User: What is the target, and where is the site?

Model: It is the beta chain of a bacterial serine dehydratase, possibly a single domain of it. The site is a set of strands with neighboring loops and short helices, mixing hydrophobic and charged side chains.

User: Here are the starting sequences.

Target: MTSSPFSVSVFDLFKIGIGPSSSHTVGPMIAARQFACYLQASVGLAAVHGVAVELFGSLSATGVGHGTDRAVLLGLAGHEPDRINPEQIAPAIAQIRSSGTLALLGTHTVPFIEKEHLLFRRKSLPLHPNGMCFHAVNAQGEEIATREYYSVGGGFVIDATGERVLNLAAGADADAETAC

Minibinder, 72 residues: PIPAWIKRRRFARQIRRLNRRYSKEDVLDVYGDPDVLAGAGLDPEEEAEEDRRDAAEEAEYERIEAEERAAQ

Predicted starting complex, target first:
């Protein structure tokens, strides 16, 4: 039996340590990883000296209770929902929180202190209650990249134009431009 | 190279600018730390004064670095 590369049921089996909801965990992890891949493909990770994340609406109101905070950290660090080793989740989070730093895609370290850099907004973004906005700054403190994403359920993520983020966890067809 | 304390201050200023887009009611303090509200609802004049102070300190650092390079 061949399965779809986007099977949400596979992700549900790995909810241990992250949280129970695909829209509040799987989607945000995919979006965060996509942002880090975007940085690598656009400005280059070496130009990035800081990252900030804004959570909006429903993600902001309930995200900590659903593990959205941890999902964002893991995604920025390069983890994928369907490939992450569950035994590595708690240690990876603990290392980021204790050091106040995060290795983007596992390769480029930036400061990341959740209470300063993971920001929670009551308002919603226009397309969906589960909105997120990612920002990167250079050494001068100037914003060099920003991207909006929405976690629309079922592990699906769309960007601000309403287009689906194609670089989701499966990568099976080897389209190198859409994969990190 | 840019000193780490300058990079940290520049980054913090950008965070305050992101918060400034929202009222204090719209910035949620999920960690119980009032510093997360920095910039939200801030009087524009107070923000401008902080920016001027930071710029003056950075300019002084650059002046000192330039004098040290000229003395090499």
């Amino acid at each position: 039996m061949t399965s779809s590369p986007f099977s949400v049921s596979v992700f549900d089996l790995f909810k241990i340590g992250i949280g129970p909801s695909s829209s509040h965990t799987v989607g945000p992890m995919i979006a965060a990883r996509q942002f880090a891949c975007y940085l690598q493909a656009s400005v280059g990770l070496a130009a990035v000296h800081g990252v900030a994340v804004e959570l909006f609406g429903s993600l902001s109101a309930t995200g900590v209770g659903h593990g959205t905070d941890r999902a964002v950290l893991l995604g920025l660090a390069g983890h994928e929902p369907d490939r992450i080793n569950p035994e590595q989740i708690a240690p990876a989070i603990a290392q980021i929180r204790s050091s106040g730093t995060l290795a983007l895609l596992g390769t480029h370290t930036v400061p990341f202190i959740e209470k300063e850099h993971l920001l929670f907004r009551r308002k919603s973004l226009p397309l969906h209650p589960n909105g997120m906005c990612f920002h990167a700054v250079n050494a001068q403190g100037e914003e060099i990249a920003t991207r909006e994403y929405y976690s629309v359920g079922g592990g699906f993520v769309i960007d601000a134009t309403g287009e689906r983020v194609l670089n989701l966890a499966a990568g099976a067809d080897a389209d190198a431009e859409t994969a990190c | 190279p840019i000193p780490a304390w300058i990079k940290r201050r520049r980054f913090a200023r950008q965070i305050r600018r992101l918060n400034r887009r929202y009222s204090k009611e719209d910035v949620l303090d999920v960690y119980g730390d009032p510093d997360v509200l920095a910039g939200a609802g801030l009087d524009p004049e107070e923000e401008a004064e902080e920016d001027r102070r930071d710029a003056a300190e950075e300019a002084e650092y650059e002046r000192i670095e330039a004098e040290e390079r000229a003395a090499q």

How does the binder sit?

Model: Its first helix lies across the strands, and the following loop runs along target residues Phe120 to Lys123. All structures and binding effects here are computed estimates, with no experimental test behind them. Mutations are always in the binder, and each round is compared with the parent sequence, the best design so far.

User: Binder Asn19 hydrogen-bonds to target Arg121, and Val30 rests on target Phe120. What does Asn19Tyr/Val30Glu do?

Model: It is predicted to weaken binding sharply, and no reliable pose emerges. Losing the hydrogen bond or putting a charge against an aromatic ring could be responsible.

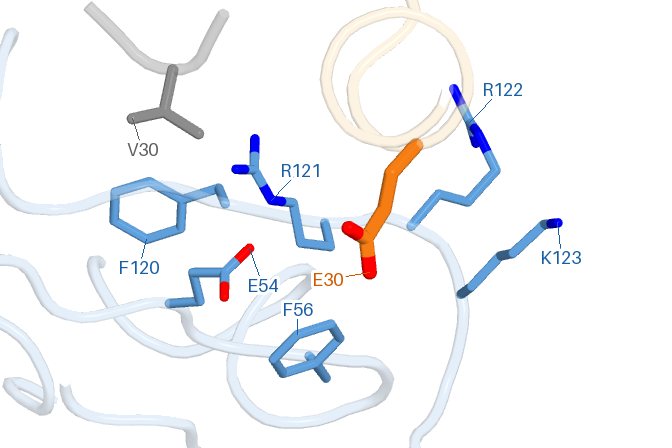
Val30Glu overlaid on the parent's pose near target Phe120 and Arg121, with the old side chain gray, the new one orange and target residues blue. Each close-up shows one of several predicted models, with close polar atoms joined by dashes; the description keeps to bonds found in a majority of the models.

User: What about Asn19Glu/Glu25Arg? Besides Asn19's bond to target Arg121, this involves Glu25, whose backbone bonds to target Arg122.

Model: The variant is expected to be a much weaker binder and cannot be placed with confidence. Glutamate could in principle pair with Arg121, but Arg25 may be repelled by this positive stretch of the target.

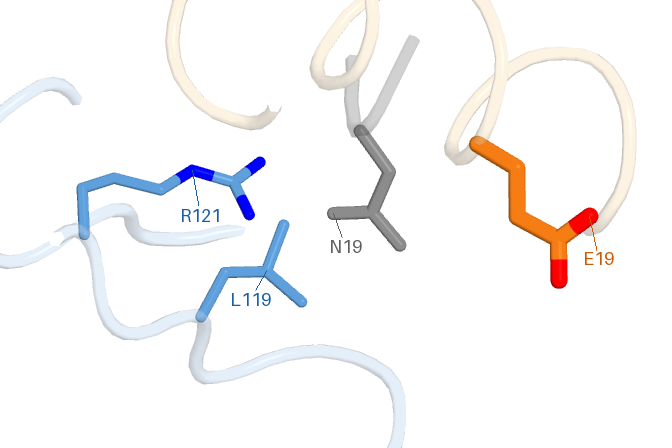
Asn19Glu overlaid on the parent's pose near target Leu119 and Arg121.

User: Binder Tyr22 lies against target Phe56 and Arg121. How does Tyr22Val/Glu25Gln fare?

Model: It is far less likely to bind, by the model, and its position is uncertain. Glutamine can keep Glu25's backbone bond, so suspicion falls on valine, probably too short to replace the ring.

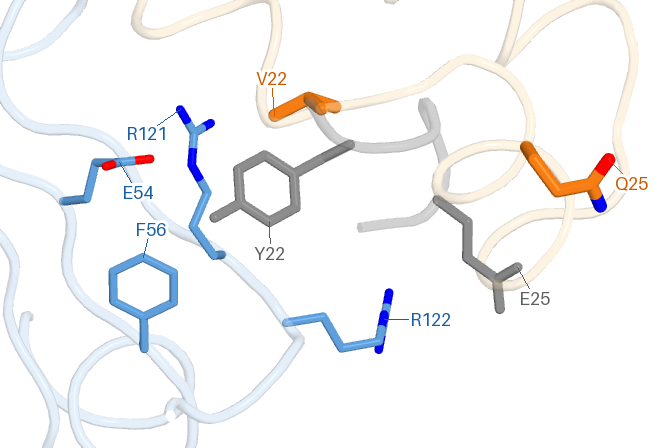
Tyr22Val/Glu25Gln overlaid on the parent's pose near target Phe56, Arg121 and Arg122.

User: And Tyr22Leu/Leu28Asp? Binder Leu28 pairs backbones with target Phe120 and leans on Phe120 and Arg122.

Model: This is predicted to bind far worse, with no settled pose. The lost ring and a carboxylate beside Phe120 are both plausible costs.

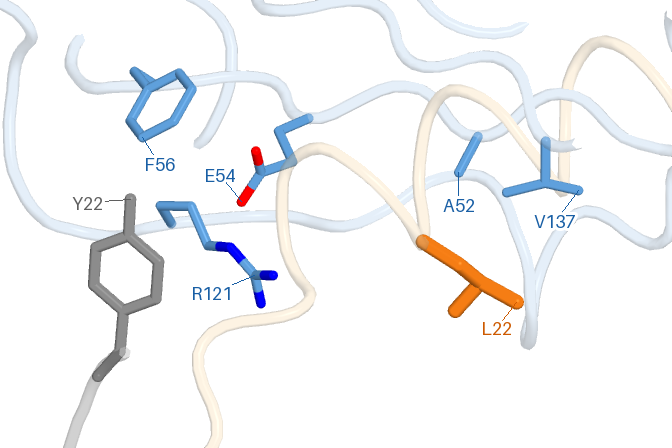
Tyr22Leu overlaid on the parent's pose near target Phe56 and Arg121.

User: Arg10Asp/Leu18Arg/Leu28Met changes Leu28 too. Arg10 bonds to target Ala139's backbone and touches Gln140, while Leu18 covers target Leu119 and His135. What happens?

Model: Predicted binding weakens greatly, leaving no dependable pose. Aspartate cannot donate Arg10's hydrogen bond and Arg18 may bury a charge, so methionine cannot be judged separately.

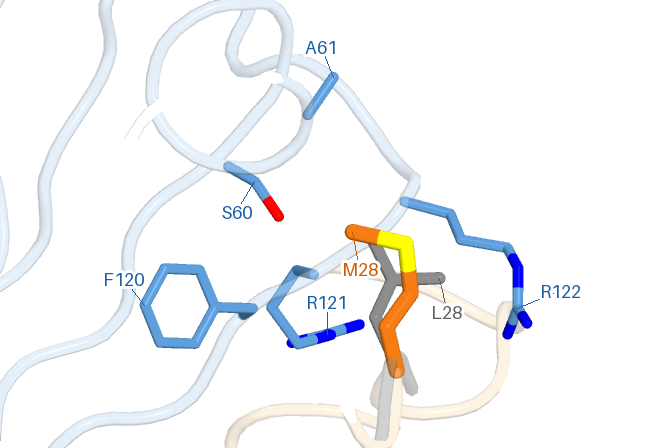
Leu28Met near target Ser60, Phe120 and Arg122.

User: Binder Ile2 touches target Ala139, and Leu37 has no steady partner. What of Ile2Thr/Leu37Asn?

Model: Binding is predicted to stay about the same, so the parent sequence stands. Thr2 loses its contact, Asn37 grazes target Leu119 and Arg121, and binder Val27 settles against Arg121. Both mutated positions seem peripheral.

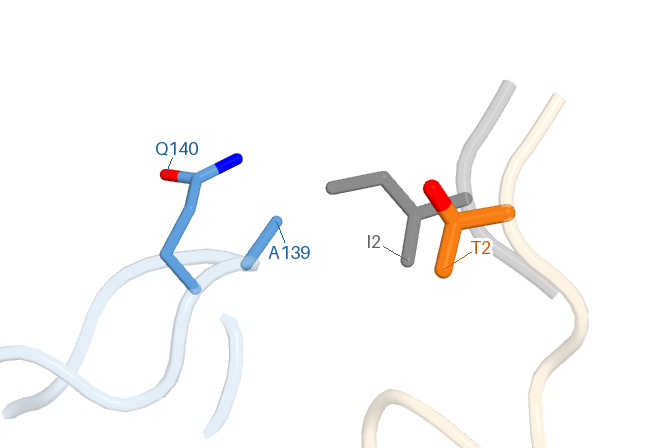
Ile2Thr near target Ala139 and Gln140.

User: What about Leu18Tyr/Val27Ala? Leu18 sits on target Leu119 and His135, and Val27 only brushes target Phe120 and Arg121.

Model: A much weaker binder is expected, without a trustworthy pose. Since Val27 makes so little contact, a poor fit for tyrosine is the likelier cause.

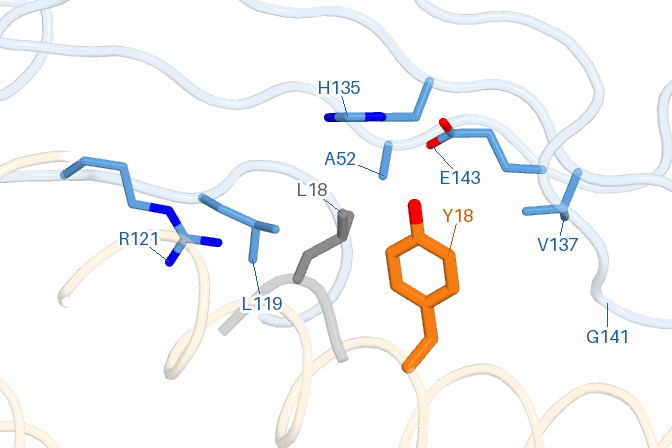
Leu18Tyr overlaid on the parent's pose near target Leu119 and His135.

User: In Gln14Phe/Val30Pro/Glu46Gln, the old Gln14 touches target Val137, Val30 touches target Phe120, and Glu46, in the second helix, has no lasting contact. What is the result?

Model: It is predicted to strengthen binding and becomes the parent sequence. Phe14 spreads over target His135, Val137 and Glu143, Pro30 reaches Val64 as well as Phe120, and Gln46 stays clear. Broader packing and a stiffer loop may help, though no mutation can take the credit alone.

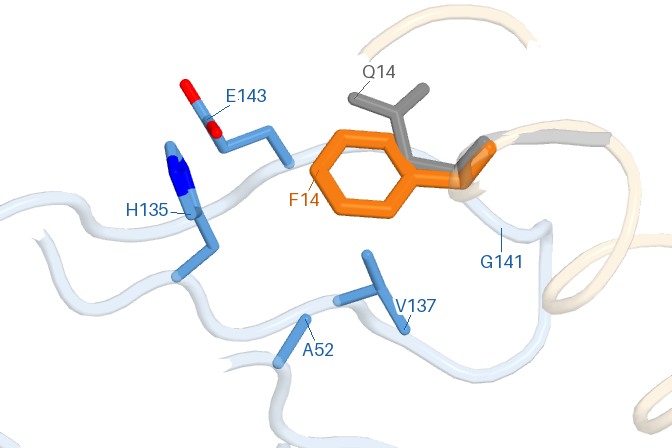
Gln14Phe near target His135, Val137 and Glu143.

User: In this parent, Lys7 lies against target His49 and Ala139, and Leu18 against His135. How does Lys7Arg/Leu18Tyr do?

Model: By the model, it is far less likely to bind. Yet Arg7 adds a hydrogen bond to His49, Tyr18 reaches target Glu54, and binder Tyr22 bonds to Glu54. Binder Asp26 leaves target Lys123, but the contacts hardly explain so large a drop.

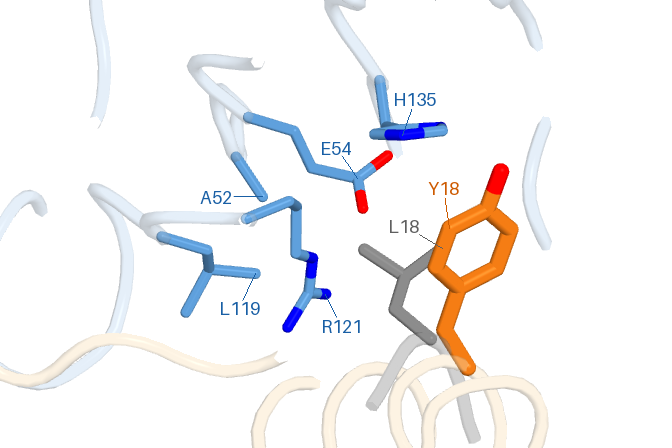
Leu18Tyr near target Glu54, Leu119 and His135.

User: Next is Lys7Arg/Phe11Tyr/Arg21Tyr. Phe11 nestles among target Gly50, Val51, Pro111, His117 and Val137, and Arg21 skims His135.

Model: This is predicted to bind worse. Tyr11 keeps its neighbors and hydrogen-bonds to His117 and the backbones of Val51 and Pro111. However, Arg7 leaves target His49, Tyr21 finds no partner, and binder Ile15 loses target Leu119. The new bonds may not repay the cost of burying a hydroxyl.

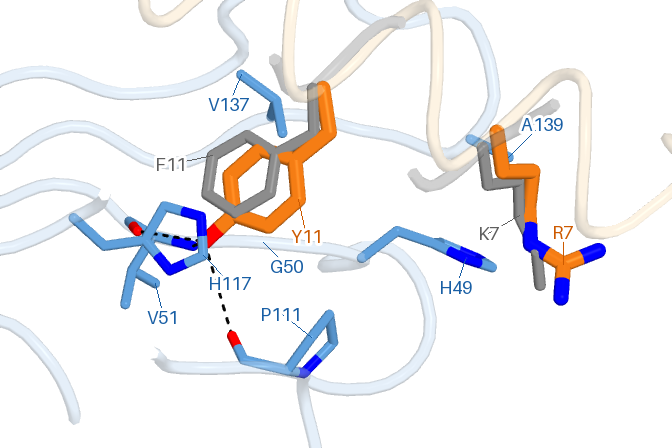
Phe11Tyr and Lys7Arg near target His49, Val51, Pro111 and His117.

User: Binder Tyr22 now touches target Phe56, Arg121 and Lys123, and Leu28 lies along Phe120 to Arg122. What follows from Tyr22Thr/Leu28His?

Model: The variant is expected to be a weaker binder. Thr22 hydrogen-bonds to Arg121 but gives up Phe56 and Lys123. His28 keeps the backbone pairing and bonds to target Ser60's backbone. These polar gains apparently do not replace the lost packing.

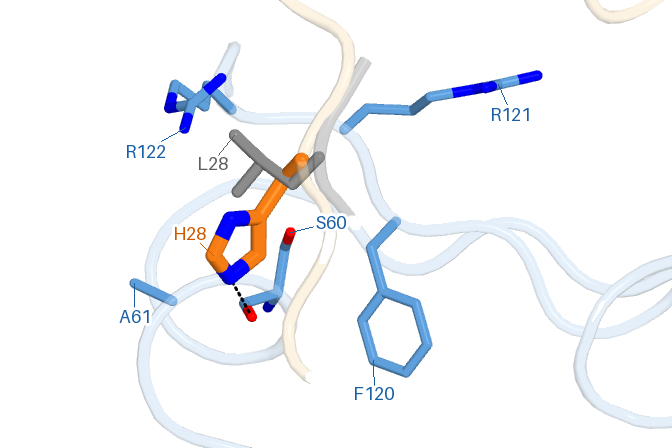
Leu28His near target Ser60, Phe120 and Arg122.

User: And Arg10Tyr/Phe14Asp, where Arg10 touches target Gln140 and Phe14 covers His135, Val137 and Glu143?

Model: It is predicted to weaken binding severely, and no clear pose is found. Aspartate probably both uncovers Val137 and repels Glu143, though Tyr10 may contribute.

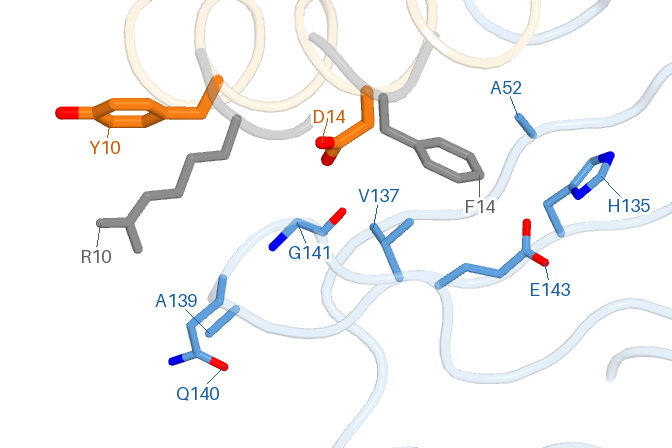
Phe14Asp and Arg10Tyr near target Val137, Gln140 and Glu143.

User: Leu18Phe/Tyr22Gln replaces the leucine on target His135 and the ring on target Phe56. What happens?

Model: It is predicted to bind much worse. Phe18 touches target Glu54, Leu119 and His135, but binder Phe14 loses His135, Ile15 loses Leu119, and Gln22 retains only Arg121. A ring at 18 may crowd its neighbors, on top of the loss at 22.

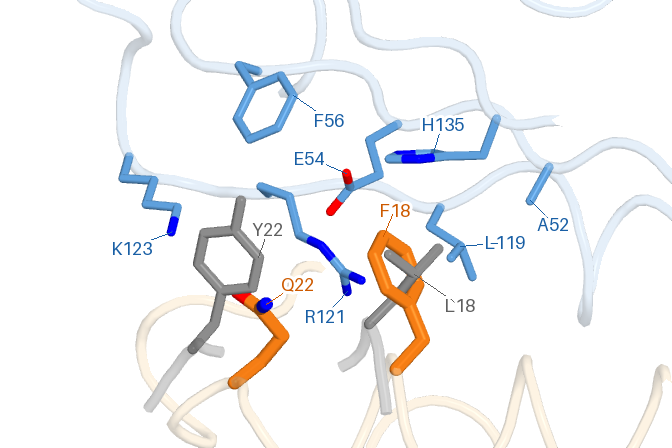
Leu18Phe/Tyr22Gln near target Phe56, Leu119, Arg121 and His135.

User: What about Phe11His/Asp26Lys/Tyr31His? Phe11 fills its pocket, Asp26 pairs backbones with target Arg122 and touches Lys123, and Tyr31 bonds to target Glu114 while resting on Lys115 and Phe120.

Model: Binding is far less likely, by the model. The binder shifts, losing the loop's backbone bonds to Phe120 and Arg122. His11 bonds to target Val51's backbone but loses Pro111, and His31 keeps only Lys115. Charge repulsion at Lys26 may help dislodge the loop.

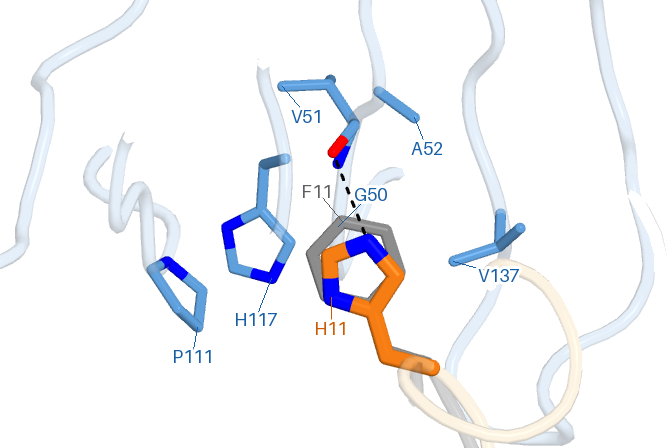
Phe11His near target Val51, Pro111 and His117.

User: Phe14Arg/Tyr22Glu swaps the rings over target Val137 and Phe56 for charges. How does it fare?

Model: It is predicted to weaken binding. Arg14 stays on Val137 and bonds to target Gly141's backbone, but leaves His135 and Glu143. Glu22 forms a salt bridge with target Lys123, yet loses Phe56 and sits near the like-charged Glu54. Aromatic packing seems worth more here.

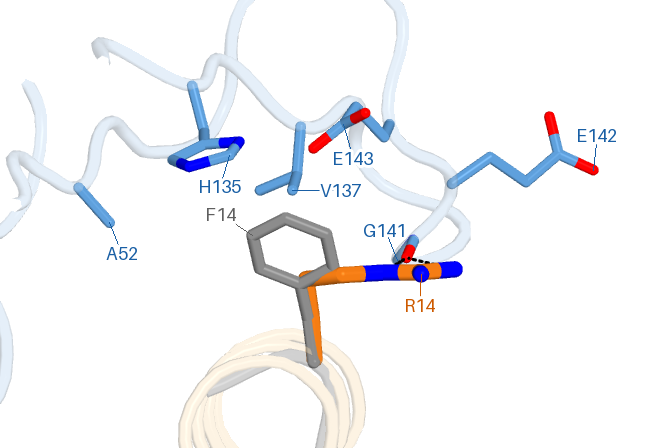
Phe14Arg near target Val137, Gly141 and Glu143.

User: And Leu18Tyr/Arg21Met? Leu18 rests on target His135, which Arg21 only grazes.

Model: A far weaker binder is expected, with no credible pose. Tyr18 has now accompanied a large predicted loss with different partner mutations, which points to the tyrosine.

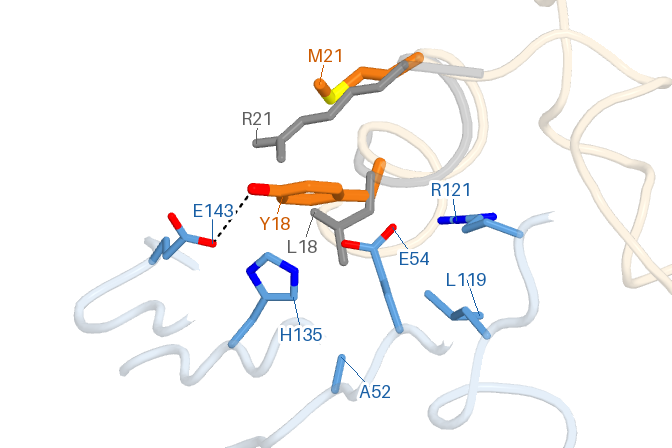
Leu18Tyr/Arg21Met overlaid on the parent's pose near target Glu54, Leu119 and His135.

User: Ala56Glu/Glu62Gln alters second-helix residues with no steady target contact. What does it do?

Model: It is predicted to bind far better and becomes the parent sequence. Neither new residue engages the target. Elsewhere, binder Lys7 bonds to target His49, Tyr22 bonds to Glu54, and Phe11 adds Ala52. Similar bonds appeared with Lys7Arg/Leu18Tyr, so contacts alone do not explain the gain. An effect on the binder's own fold is possible.

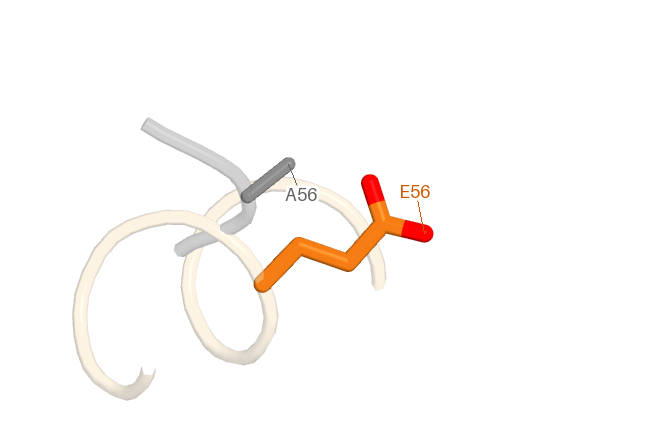
Ala56Glu, with no target residue close enough to be drawn.

User: What about Phe11Arg/Leu18Ala? Phe11's pocket now includes target Ala52, and Leu18 still touches His135.

Model: This is predicted to weaken binding greatly, and the pose becomes unreliable. Arginine would put a charge in a largely nonpolar pocket, while alanine probably leaves a gap.

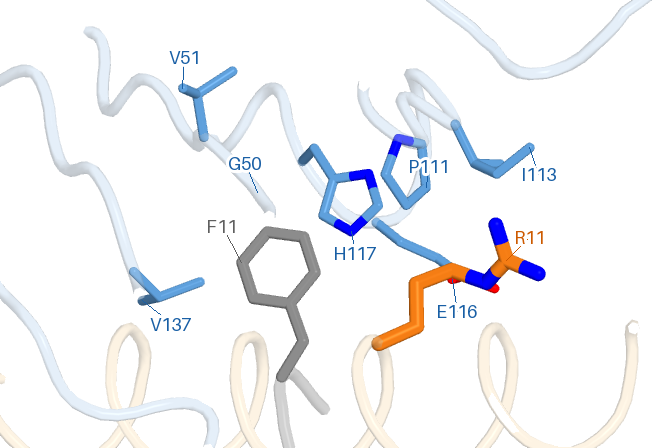
Phe11Arg near target Val51, Pro111, His117 and Val137.

User: Which design is best overall?

Model: The one carrying Gln14Phe/Val30Pro/Glu46Gln/Ala56Glu/Glu62Gln. It is predicted to bind far better than the start, with a confidently modeled interface.

Final sequence: PIPAWIKRRRFARFIRRLNRRYSKEDVLDPYGDPDVLAGAGLDPEQEAEEDRRDAEEEAEYQRIEAEERAAQ

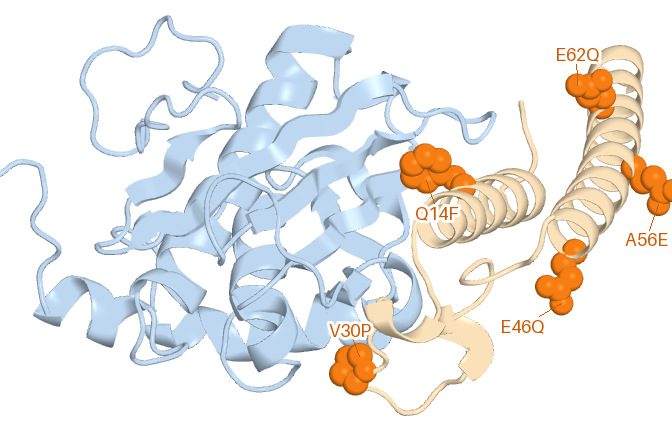
The final complex, with the target pale blue, the binder pale orange and side chains that differ from the start as orange spheres.

User: What does this target want from a binder?

Model: The predictions favor a hydrophobic face on the first helix: Phe11 in the pocket by target Val51, Pro111 and His117, Phe14 over Val137, Ile15 on Leu119, and a medium-sized Leu18 against His135. Around it, binder Lys7, Arg10 and Asn19 hydrogen-bond to target His49, Ala139 and Arg121.

In the loop, they favor Tyr22 on target Phe56, backbone bonds from Glu25, Asp26 and Leu28 to target Arg122 and Phe120, compact Pro30 and aromatic Tyr31 by Val64, and acidic Asp33 opposite Lys115. Second-helix positions can matter without touching the target.

They disfavor polar or charged replacements for Phe11, rings or charge at 18, losing the ring at 14 or 22, and positive charges at 25 or 26. Because mutations came in groups, these single-position preferences remain inferences.